The binder covers a mostly helical surface of the ribosomal processing cysteine protease Prp from Eubacteriales, where hydrophobic side chains lie among asparagines, serines and a few charged residues. It is a helical minibinder of 87 residues. None of these designs has been made or assayed, so every structure and outcome is a prediction.

Target sequence: MITVTVFNKNNKIVGVQLEGHAEFGRRGRDIVCSAVSILYINLVNSLENFTDDEKELNGDKKINFQNVILKSMPSDKAELLFQSFLLGITTIEEKYGRKYILILNQEV

Starting binder sequence: SLSLFAKNPELQEIFAKSVVADLVALSKYEGGNPNLGKDAEKGYKEGKSPIQVYRDLIKKLKDPKTKKAAETFLKSMEKLFGLSENQ

The two are predicted to dock like this:
Amino acid sequence: MITVTVFNKNNKIVGVQLEGHAEFGRRGRDIVCSAVSILYINLVNSLENFTDDEKELNGDKKINFQNVILKSMPSDKAELLFQSFLLGITTIEEKYGRKYILILNQEV
Amino acid sequence: SLSLFAKNPELQEIFAKSVVADLVALSKYEGGNPNLGKDAEKGYKEGKSPIQVYRDLIKKLKDPKTKKAAETFLKSMEKLFGLSENQ
């Protein structure tokens, strides 16, 4: 199970967090984990290249933990990129099944 | 996990379409490019790959910062998919 936590503030997304394994296949051959990872990499690179929003990136490889959290309320571009990321996540969830991904919302 | 991505066309298509959608959405904030969504749809109807659609949309971007960022992303995608500029 991959847990995708969405951090909300004043009805806007200010960050996302990935934790765990999809367990769809063997480690290193898990297509669901790979798809989620590439969407997250796209999100971080897009925030860096298309926005001026200040952000904090955290990660711990031992527990398959990563997050990106904005230091301020999101620009319209950053909000859109977060929502596009979530659309990608729900597309994977629909294609491979809901037992591999859990989406949580957390007010911050 | 990137090697698995490179061998799976379904994952490549999901990623590439997501990246095209991002560029179309971001163009709203550029001013003067309200039709990029229609241009992307036209490209798909013509049988173009999502990567080729992305290349075509870059040519229509006016904001230098957005255009440079999109060009950098395109090069990363082409390397990831094992594609050349002419594919």
């Amino acid at each position: 199970m991959i847990t995708v936590t969405v951090f909300n503030k004043n009805n806007k997304i200010v960050g996302v967090q990935l934790e765990g394994h999809a367990e769809f296949g063997r480690r290193g051959r898990d297509i669901v984990c790979s798809a989620v990872s590439i969407l997250y990499i796209n999100l971080v690179n897009s925030l860096e290249n298309f926005t001026d929003d200040e952000k904090e990136l955290n990660g711990d490889k031992k527990i398959n933990f990563q997050n990106v959290i904005l230091k301020s309320m999101p620009s319209d571009k950053a909000e859109l990129l977060f929502q596009s990321f979530l659309l990608g996540i729900t597309t994977i969830e629909e294609k491979y099944g809901r037992k591999y991904i859990l989406i949580l919302n957390q007010e911050v | 996990s990137l090697s698995l991505f490179a061998k799976n066309p379904e994952l490549q298509e999901i990623f590439a379409k997501s990246v095209v959608a991002d560029l179309v959405a971001l163009s709203k904030y550029e001013g003067g490019n309200p039709n990029l969504g229609k241009d992307a749809e036209k490209g798909y109807k013509e049988g173009k790959s999502p990567i080729q659609v992305y290349r075509d949309l870059i040519k229509k971007l006016k904001d230098p910062k957005t255009k440079k960022a999109a060009e950098t992303f395109l090069k990363s995608m082409e390397k990831l998919f094992g594609l050349s500029e002419n594919q």

Each round makes one swap in the binder and compares it with the parent sequence, meaning the best design so far.

## Round 1: Leu26→Lys

Leu26, in the binder's second helix, rests against the target's Phe50, Lys77 and Leu81. What happens when lysine takes its place?

Result: Predicted affinity is lower, and leucine stays. The variant has no reliable modelled pose, so its contacts are unknown. A positive charge probably sits poorly among hydrophobic residues and beside another lysine.

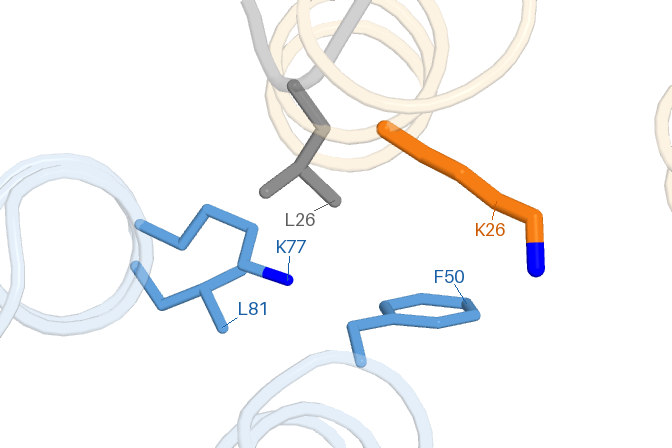
Leu26→Lys, with the old side chain gray, the new one orange and target residues Phe50, Lys77 and Leu81 blue. These views use one predicted model apiece and draw its polar contacts as dashes; only those that persist from model to model count as bonds in the text.

## Round 2: Ser18→Arg

The binder's Ser18, also in helix 2, only grazes the target's Leu39, Asn42 and Ser84. How does the much longer arginine compare?

Result: Predicted affinity is much higher, and Arg18 enters the parent sequence. It packs against target Ser84 and Leu87, although binder Asp22 loses its hydrogen bond to target Asn42. Arginine's long chain likely fills space that serine leaves empty.

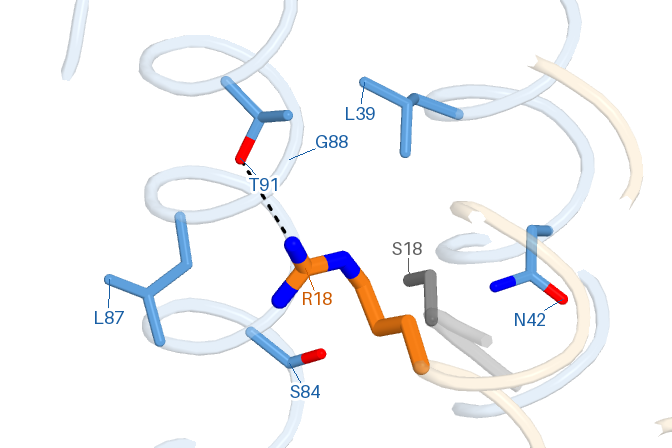
Ser18→Arg among target residues Leu39, Asn42, Ser84 and Leu87.

## Round 3: Phe5→Tyr

In helix 1, binder Phe5 lies against target Ile38. What does adding a hydroxyl to its ring do?

Result: The swap gives lower predicted affinity and is dropped. Tyr5 touches target Ser34 and Ile38. Binder Glu10 and Asp22 gain hydrogen bonds to target Tyr96 and Asn42, and binder Arg18 reaches target Leu39, but the binder's Ser1 backbone loses its bond to Ser34. These contacts do not readily explain the decline.

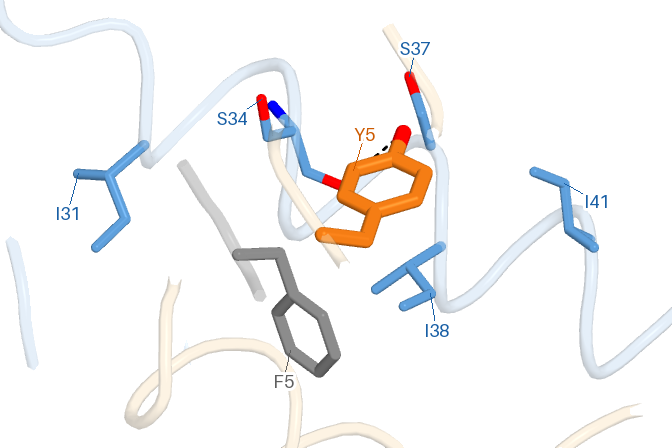
Phe5→Tyr beside target residues Ile31, Ser34 and Ile38.

## Round 4: Phe73→Met

Phe73, in binder helix 5, contacts the target's Asn42, Asn45, Ser46 and Phe50. How does this patch respond to methionine?

Result: With methionine, predicted affinity is much higher, so the swap is carried forward. Met73 packs against target Asn45, Ser46, Asn49 and Phe50. A slim, flexible chain may fit this largely polar patch more easily than a rigid ring.

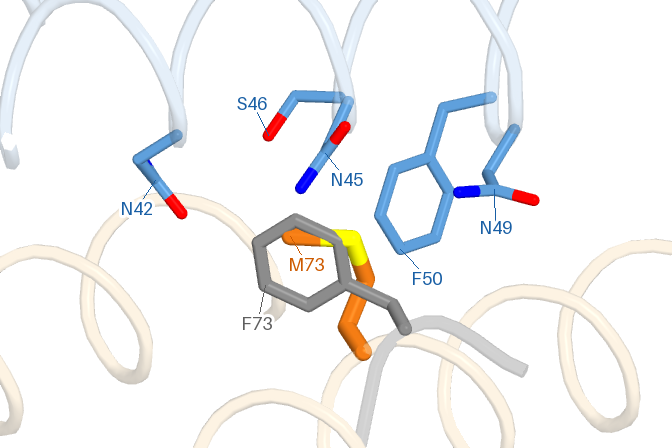
Phe73→Met with target residues Asn42, Asn45, Ser46, Asn49 and Phe50.

## Round 5: Leu80→Arg

Further along helix 5, binder Leu80 just brushes target Ile38. What follows from placing arginine here?

Result: Predicted affinity is higher, and the parent sequence takes on Arg80. The new side chain lies against target Ile41, while binder Glu30 stops packing against target Lys77. A long chain with a charged tip may suit a partly exposed position, since the tip can remain in water.

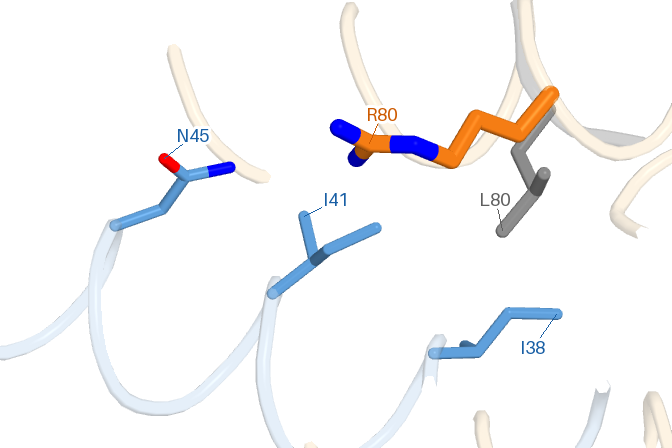
Leu80→Arg near target residues Ile38, Ile41 and Asn45.

## Round 6: Leu26→Gln

Binder Leu26 now touches the target's Phe50, Lys77, Leu80 and Leu81. How does glutamine, polar but uncharged, fare there?

Result: Predicted affinity is far lower, so the parent sequence stands. No trustworthy pose emerges. The likely cost is placing an amide, which needs hydrogen-bond partners, in a patch made mostly of hydrocarbon.

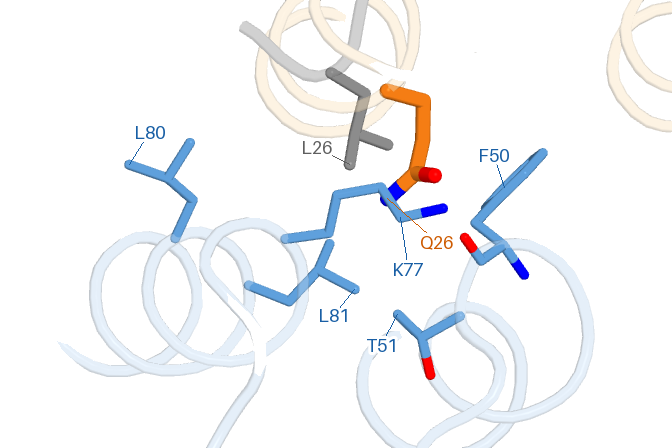
Leu26→Gln with target residues Phe50, Lys77, Leu80 and Leu81.

## Round 7: Ala70→Tyr

Ala70, in binder helix 5, makes only glancing contact with target Phe50. What is the effect of a large aromatic side chain?

Result: Tyrosine gives much lower predicted affinity and is not kept. It does pack against Phe50, but binder Leu23 loses that same partner, binder Leu26 loses target Leu81, and the salt bridge from binder Lys65 to target Asp52 disappears. The ring probably wedges its neighbours away from the target.

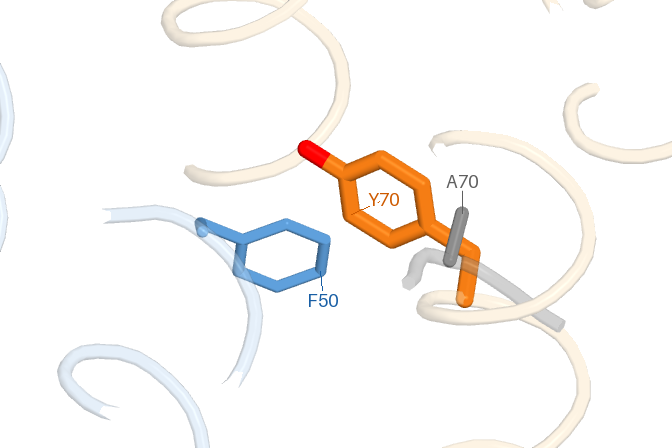
Ala70→Tyr next to target Phe50.

## Round 8: Leu26→Arg

The binder's Leu26 sits among target Phe50, Lys77, Leu80 and Leu81. What does arginine's longer reach do here?

Result: Predicted affinity is much lower, and leucine is retained. The variant cannot be placed on the target with confidence. Burying a charged group near the target's positive Lys77 is plausibly too costly.

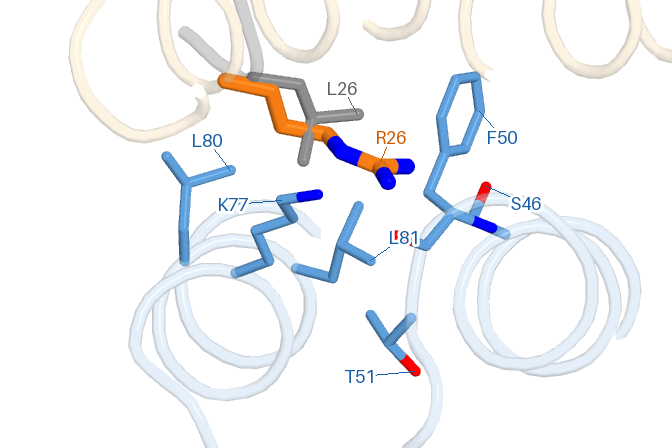
Leu26→Arg laid onto the earlier design's pose, with target residues Phe50, Lys77, Leu80 and Leu81.

## Round 9: Glu30→Asp

Glu30, in binder helix 2, forms a salt bridge with target Lys77. Does shortening it by one carbon matter?

Result: Predicted affinity is essentially unchanged, and the parent sequence keeps glutamate. Asp30 makes the same salt bridge, presumably because the flexible lysine can meet either acid.

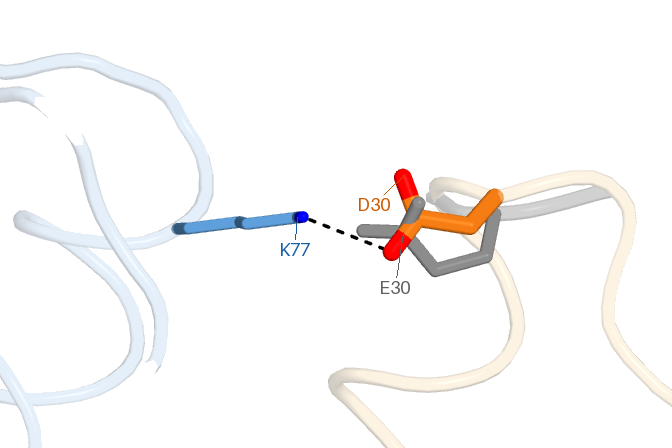
Glu30→Asp beside target Lys77.

## Round 10: Met73→Gln

In the parent sequence, Met73 rests on the target's Asn45, Ser46 and Phe50. How does a polar chain of similar length compare?

Result: The two are about level in predicted affinity, and methionine stays. Gln73 hydrogen-bonds to target Asn42, Ser46 and Asn49 while packing against Asn45 and Phe50. Binder Ser76 gains a bond to target Asn45 and binder Phe81 reaches target Ile41, while binder Phe15 loses target Leu39. The new bonds may only repay the cost of shedding water, which suggests that shape matters more here than polarity.

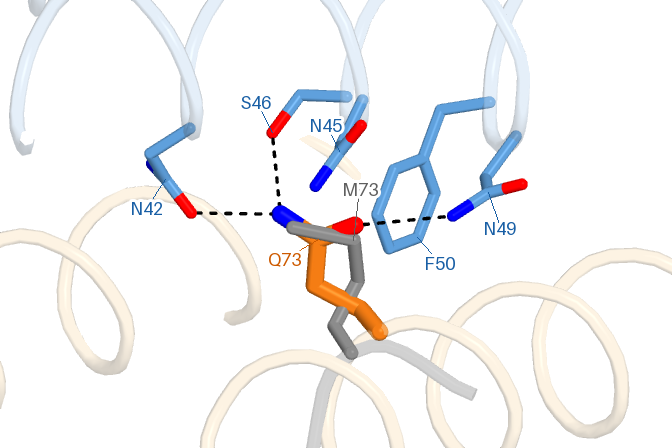
Met73→Gln among target residues Asn42, Asn45, Ser46, Asn49 and Phe50.

## Round 11: Arg80→Val

Binder Arg80 leans on target Ile41. What happens with a short, branched, hydrophobic valine?

Result: Predicted affinity comes out far lower, so arginine remains. Val80 touches target Ile38 instead. Binder Ile14 gains target Ile92, but binder Phe15 and Met73 lose target Leu39 and Ser46, respectively. Like the original leucine, valine lacks length and charge, and its low tendency to form helices may add to the penalty.

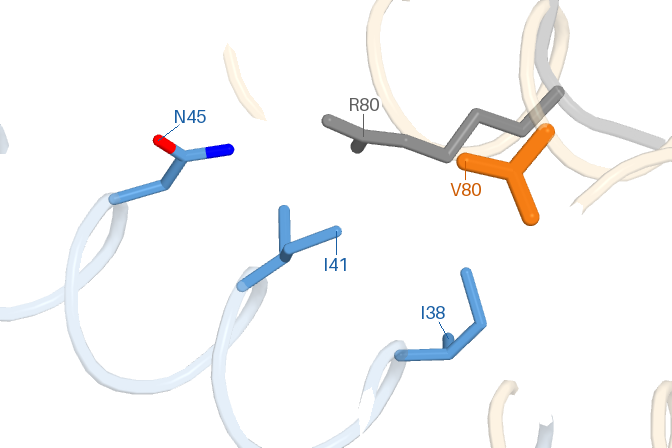
Arg80→Val with target residues Ile38, Ile41 and Asn45.

## Round 12: Glu10→Gln

Early in helix 2, binder Glu10 packs against target Lys95 and forms a salt bridge with it. What does removing the negative charge do?

Result: There is little change in predicted affinity, and the swap is not adopted. Gln10 keeps the packing and hydrogen-bonds to Lys95, so a neutral polar partner appears sufficient.

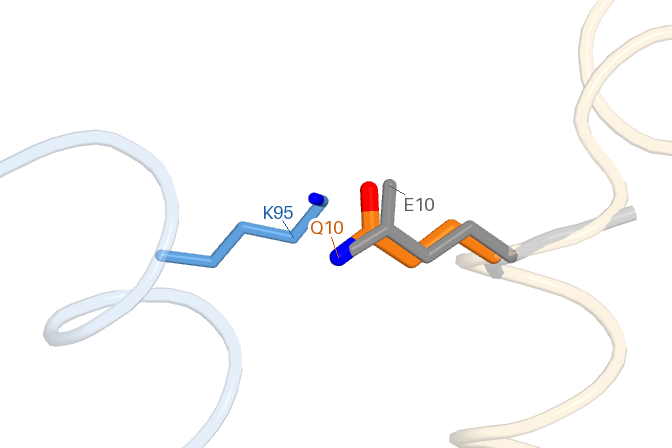
Glu10→Gln next to target Lys95.

## Round 13: Ala70→Val

Binder Ala70 scarcely reaches target Phe50. How does a modest increase in size play out?

Result: Valine makes predicted affinity much lower, and alanine stays. Val70 packs against Phe50, yet binder Leu23 loses its contact there and binder Leu26 comes away from target Leu80 and Leu81. As with tyrosine, the added bulk seems to keep the neighbouring leucines from settling in.

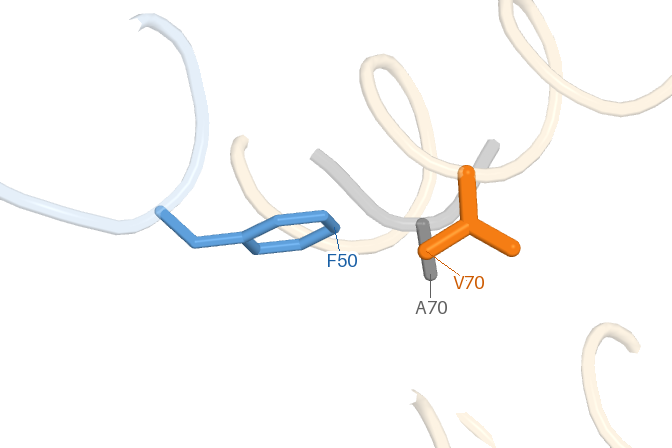
Ala70→Val beside target Phe50.

## Round 14: Leu26→Asp

Binder Leu26 contacts the target's positive Lys77 as well as Phe50, Leu80 and Leu81. What comes of a negative side chain here?

Result: Predicted affinity is far lower, leaving the parent sequence as it is. With no dependable pose, there is no evidence of a salt bridge. Since both signs of charge fare poorly, lost hydrophobic packing is the likely common cause.

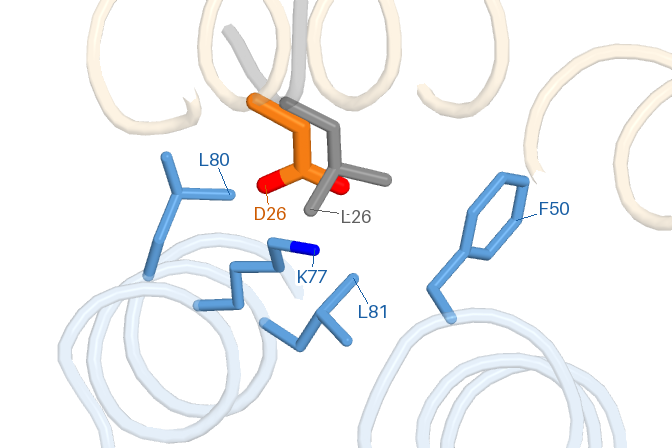
Leu26→Asp laid onto the earlier design's pose, among target residues Phe50, Lys77, Leu80 and Leu81.

## Round 15: Ser1→Gly

Ser1, in the loop that begins the binder, hydrogen-bonds through its backbone to target Ser34. What happens when its side chain is removed?

Result: Predicted affinity stays about the same, and serine is kept. Gly1 makes the same backbone bond, so the serine side chain probably contributes little.

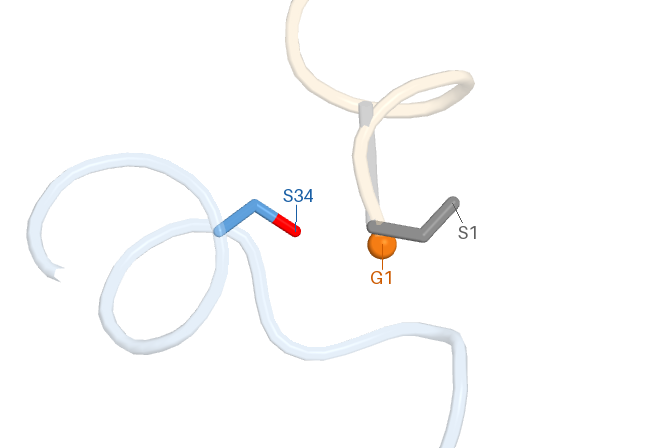
Ser1→Gly near target Ser34.

## Round 16: Leu26→Met

Binder Leu26 nestles against target Phe50, Lys77, Leu80 and Leu81. How does methionine, also hydrophobic but unbranched, compare?

Result: The variant's predicted affinity is much lower, and it is set aside. Met26 retains only Phe50 and Leu81. Binder Asp22 regains its bond to target Asn42, but binder Ser1 and Met73 lose their contacts with target Ser34 and Ser46. The site appears to need leucine's shape as well as its hydrophobicity.

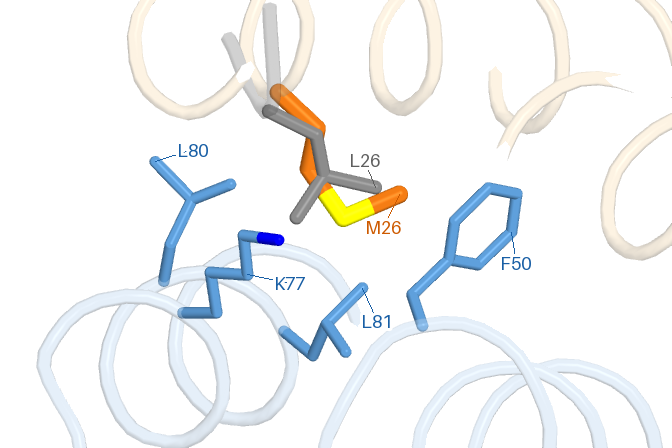
Leu26→Met with target residues Phe50, Lys77, Leu80 and Leu81.

## Round 17: Arg80→Lys

Binder Arg80 packs against target Ile41. Does it matter if lysine supplies the positive charge instead?

Result: Predicted affinity is comparable, and arginine stays. Lys80 has no consistent target contact, while binder Phe81 picks up Ile41 and binder Phe15 loses target Leu39. This suggests that a long, positive side chain matters more at this position than its own contact with Ile41.

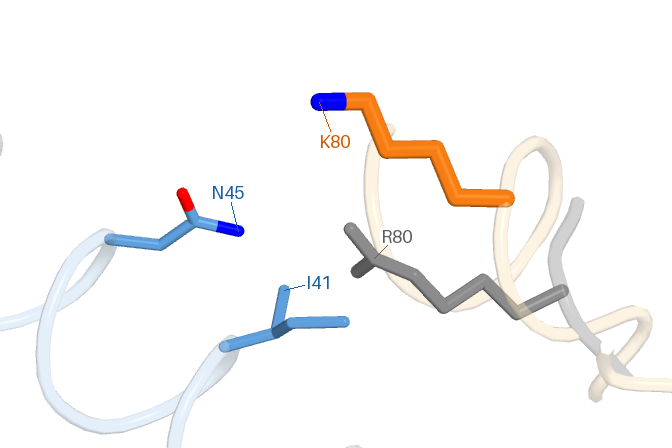
Arg80→Lys beside target residues Ile41 and Asn45.

## Round 18: Ser1→Tyr

Binder Ser1 meets target Ser34 through a backbone hydrogen bond. What does an aromatic ring do at this end of the chain?

Result: Predicted affinity is much lower, so serine remains. Tyr1 preserves the bond and adds packing against target Cys33 and Ser34. The contacts alone do not account for the loss.

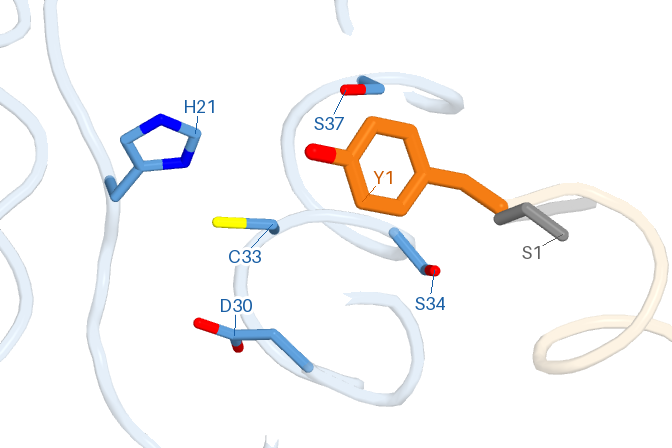
Ser1→Tyr among target residues His21, Asp30, Cys33, Ser34 and Ser37.

## The best design

The best design carries Ser18→Arg, Phe73→Met and Leu80→Arg. Its predicted affinity is much higher than the starting binder's, and its interface is modelled with confidence.

Final binder sequence: SLSLFAKNPELQEIFAKRVVADLVALSKYEGGNPNLGKDAEKGYKEGKSPIQVYRDLIKKLKDPKTKKAAETMLKSMEKRFGLSENQ

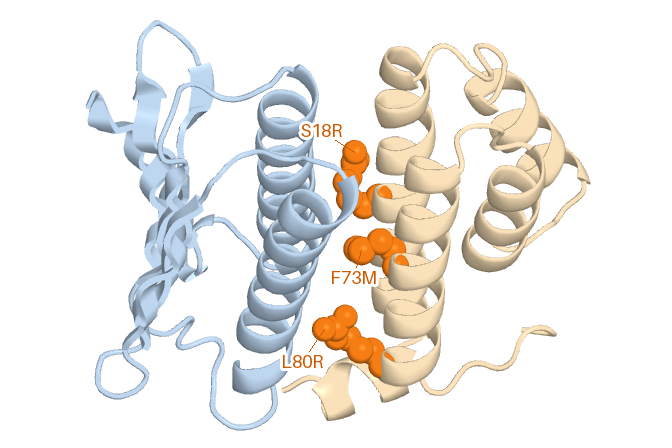
The whole final complex, with the target pale blue, the binder pale orange and the side chains that differ from the start as orange spheres.

## What this target wants from a binder

The predictions favor a close hydrophobic fit around the target's Phe50, Leu80 and Leu81. Binder position 26 does best with leucine, ahead of the charged and polar replacements tried and even methionine. Nearby, position 70 favors alanine over valine or tyrosine, apparently leaving room for binder Leu23 and Leu26 to pack.

Elsewhere, the predictions favor long, flexible binder side chains: arginine at 18 to reach target Ser84 and Leu87, methionine or glutamine at 73 against the asparagine-rich patch, and arginine or lysine at 80 in preference to leucine or valine. Binder Phe5 and Phe15 cover target Ile38, although only Phe5 is tested by a swap. The binder's partners for target Lys95 and Lys77, at positions 10 and 30, tolerate conservative polar swaps.

Binder position 1 is best kept small, and tyrosine is best avoided at 1, 5 and 70. At each of these positions it adds local contact with the target, yet predicted affinity is lower.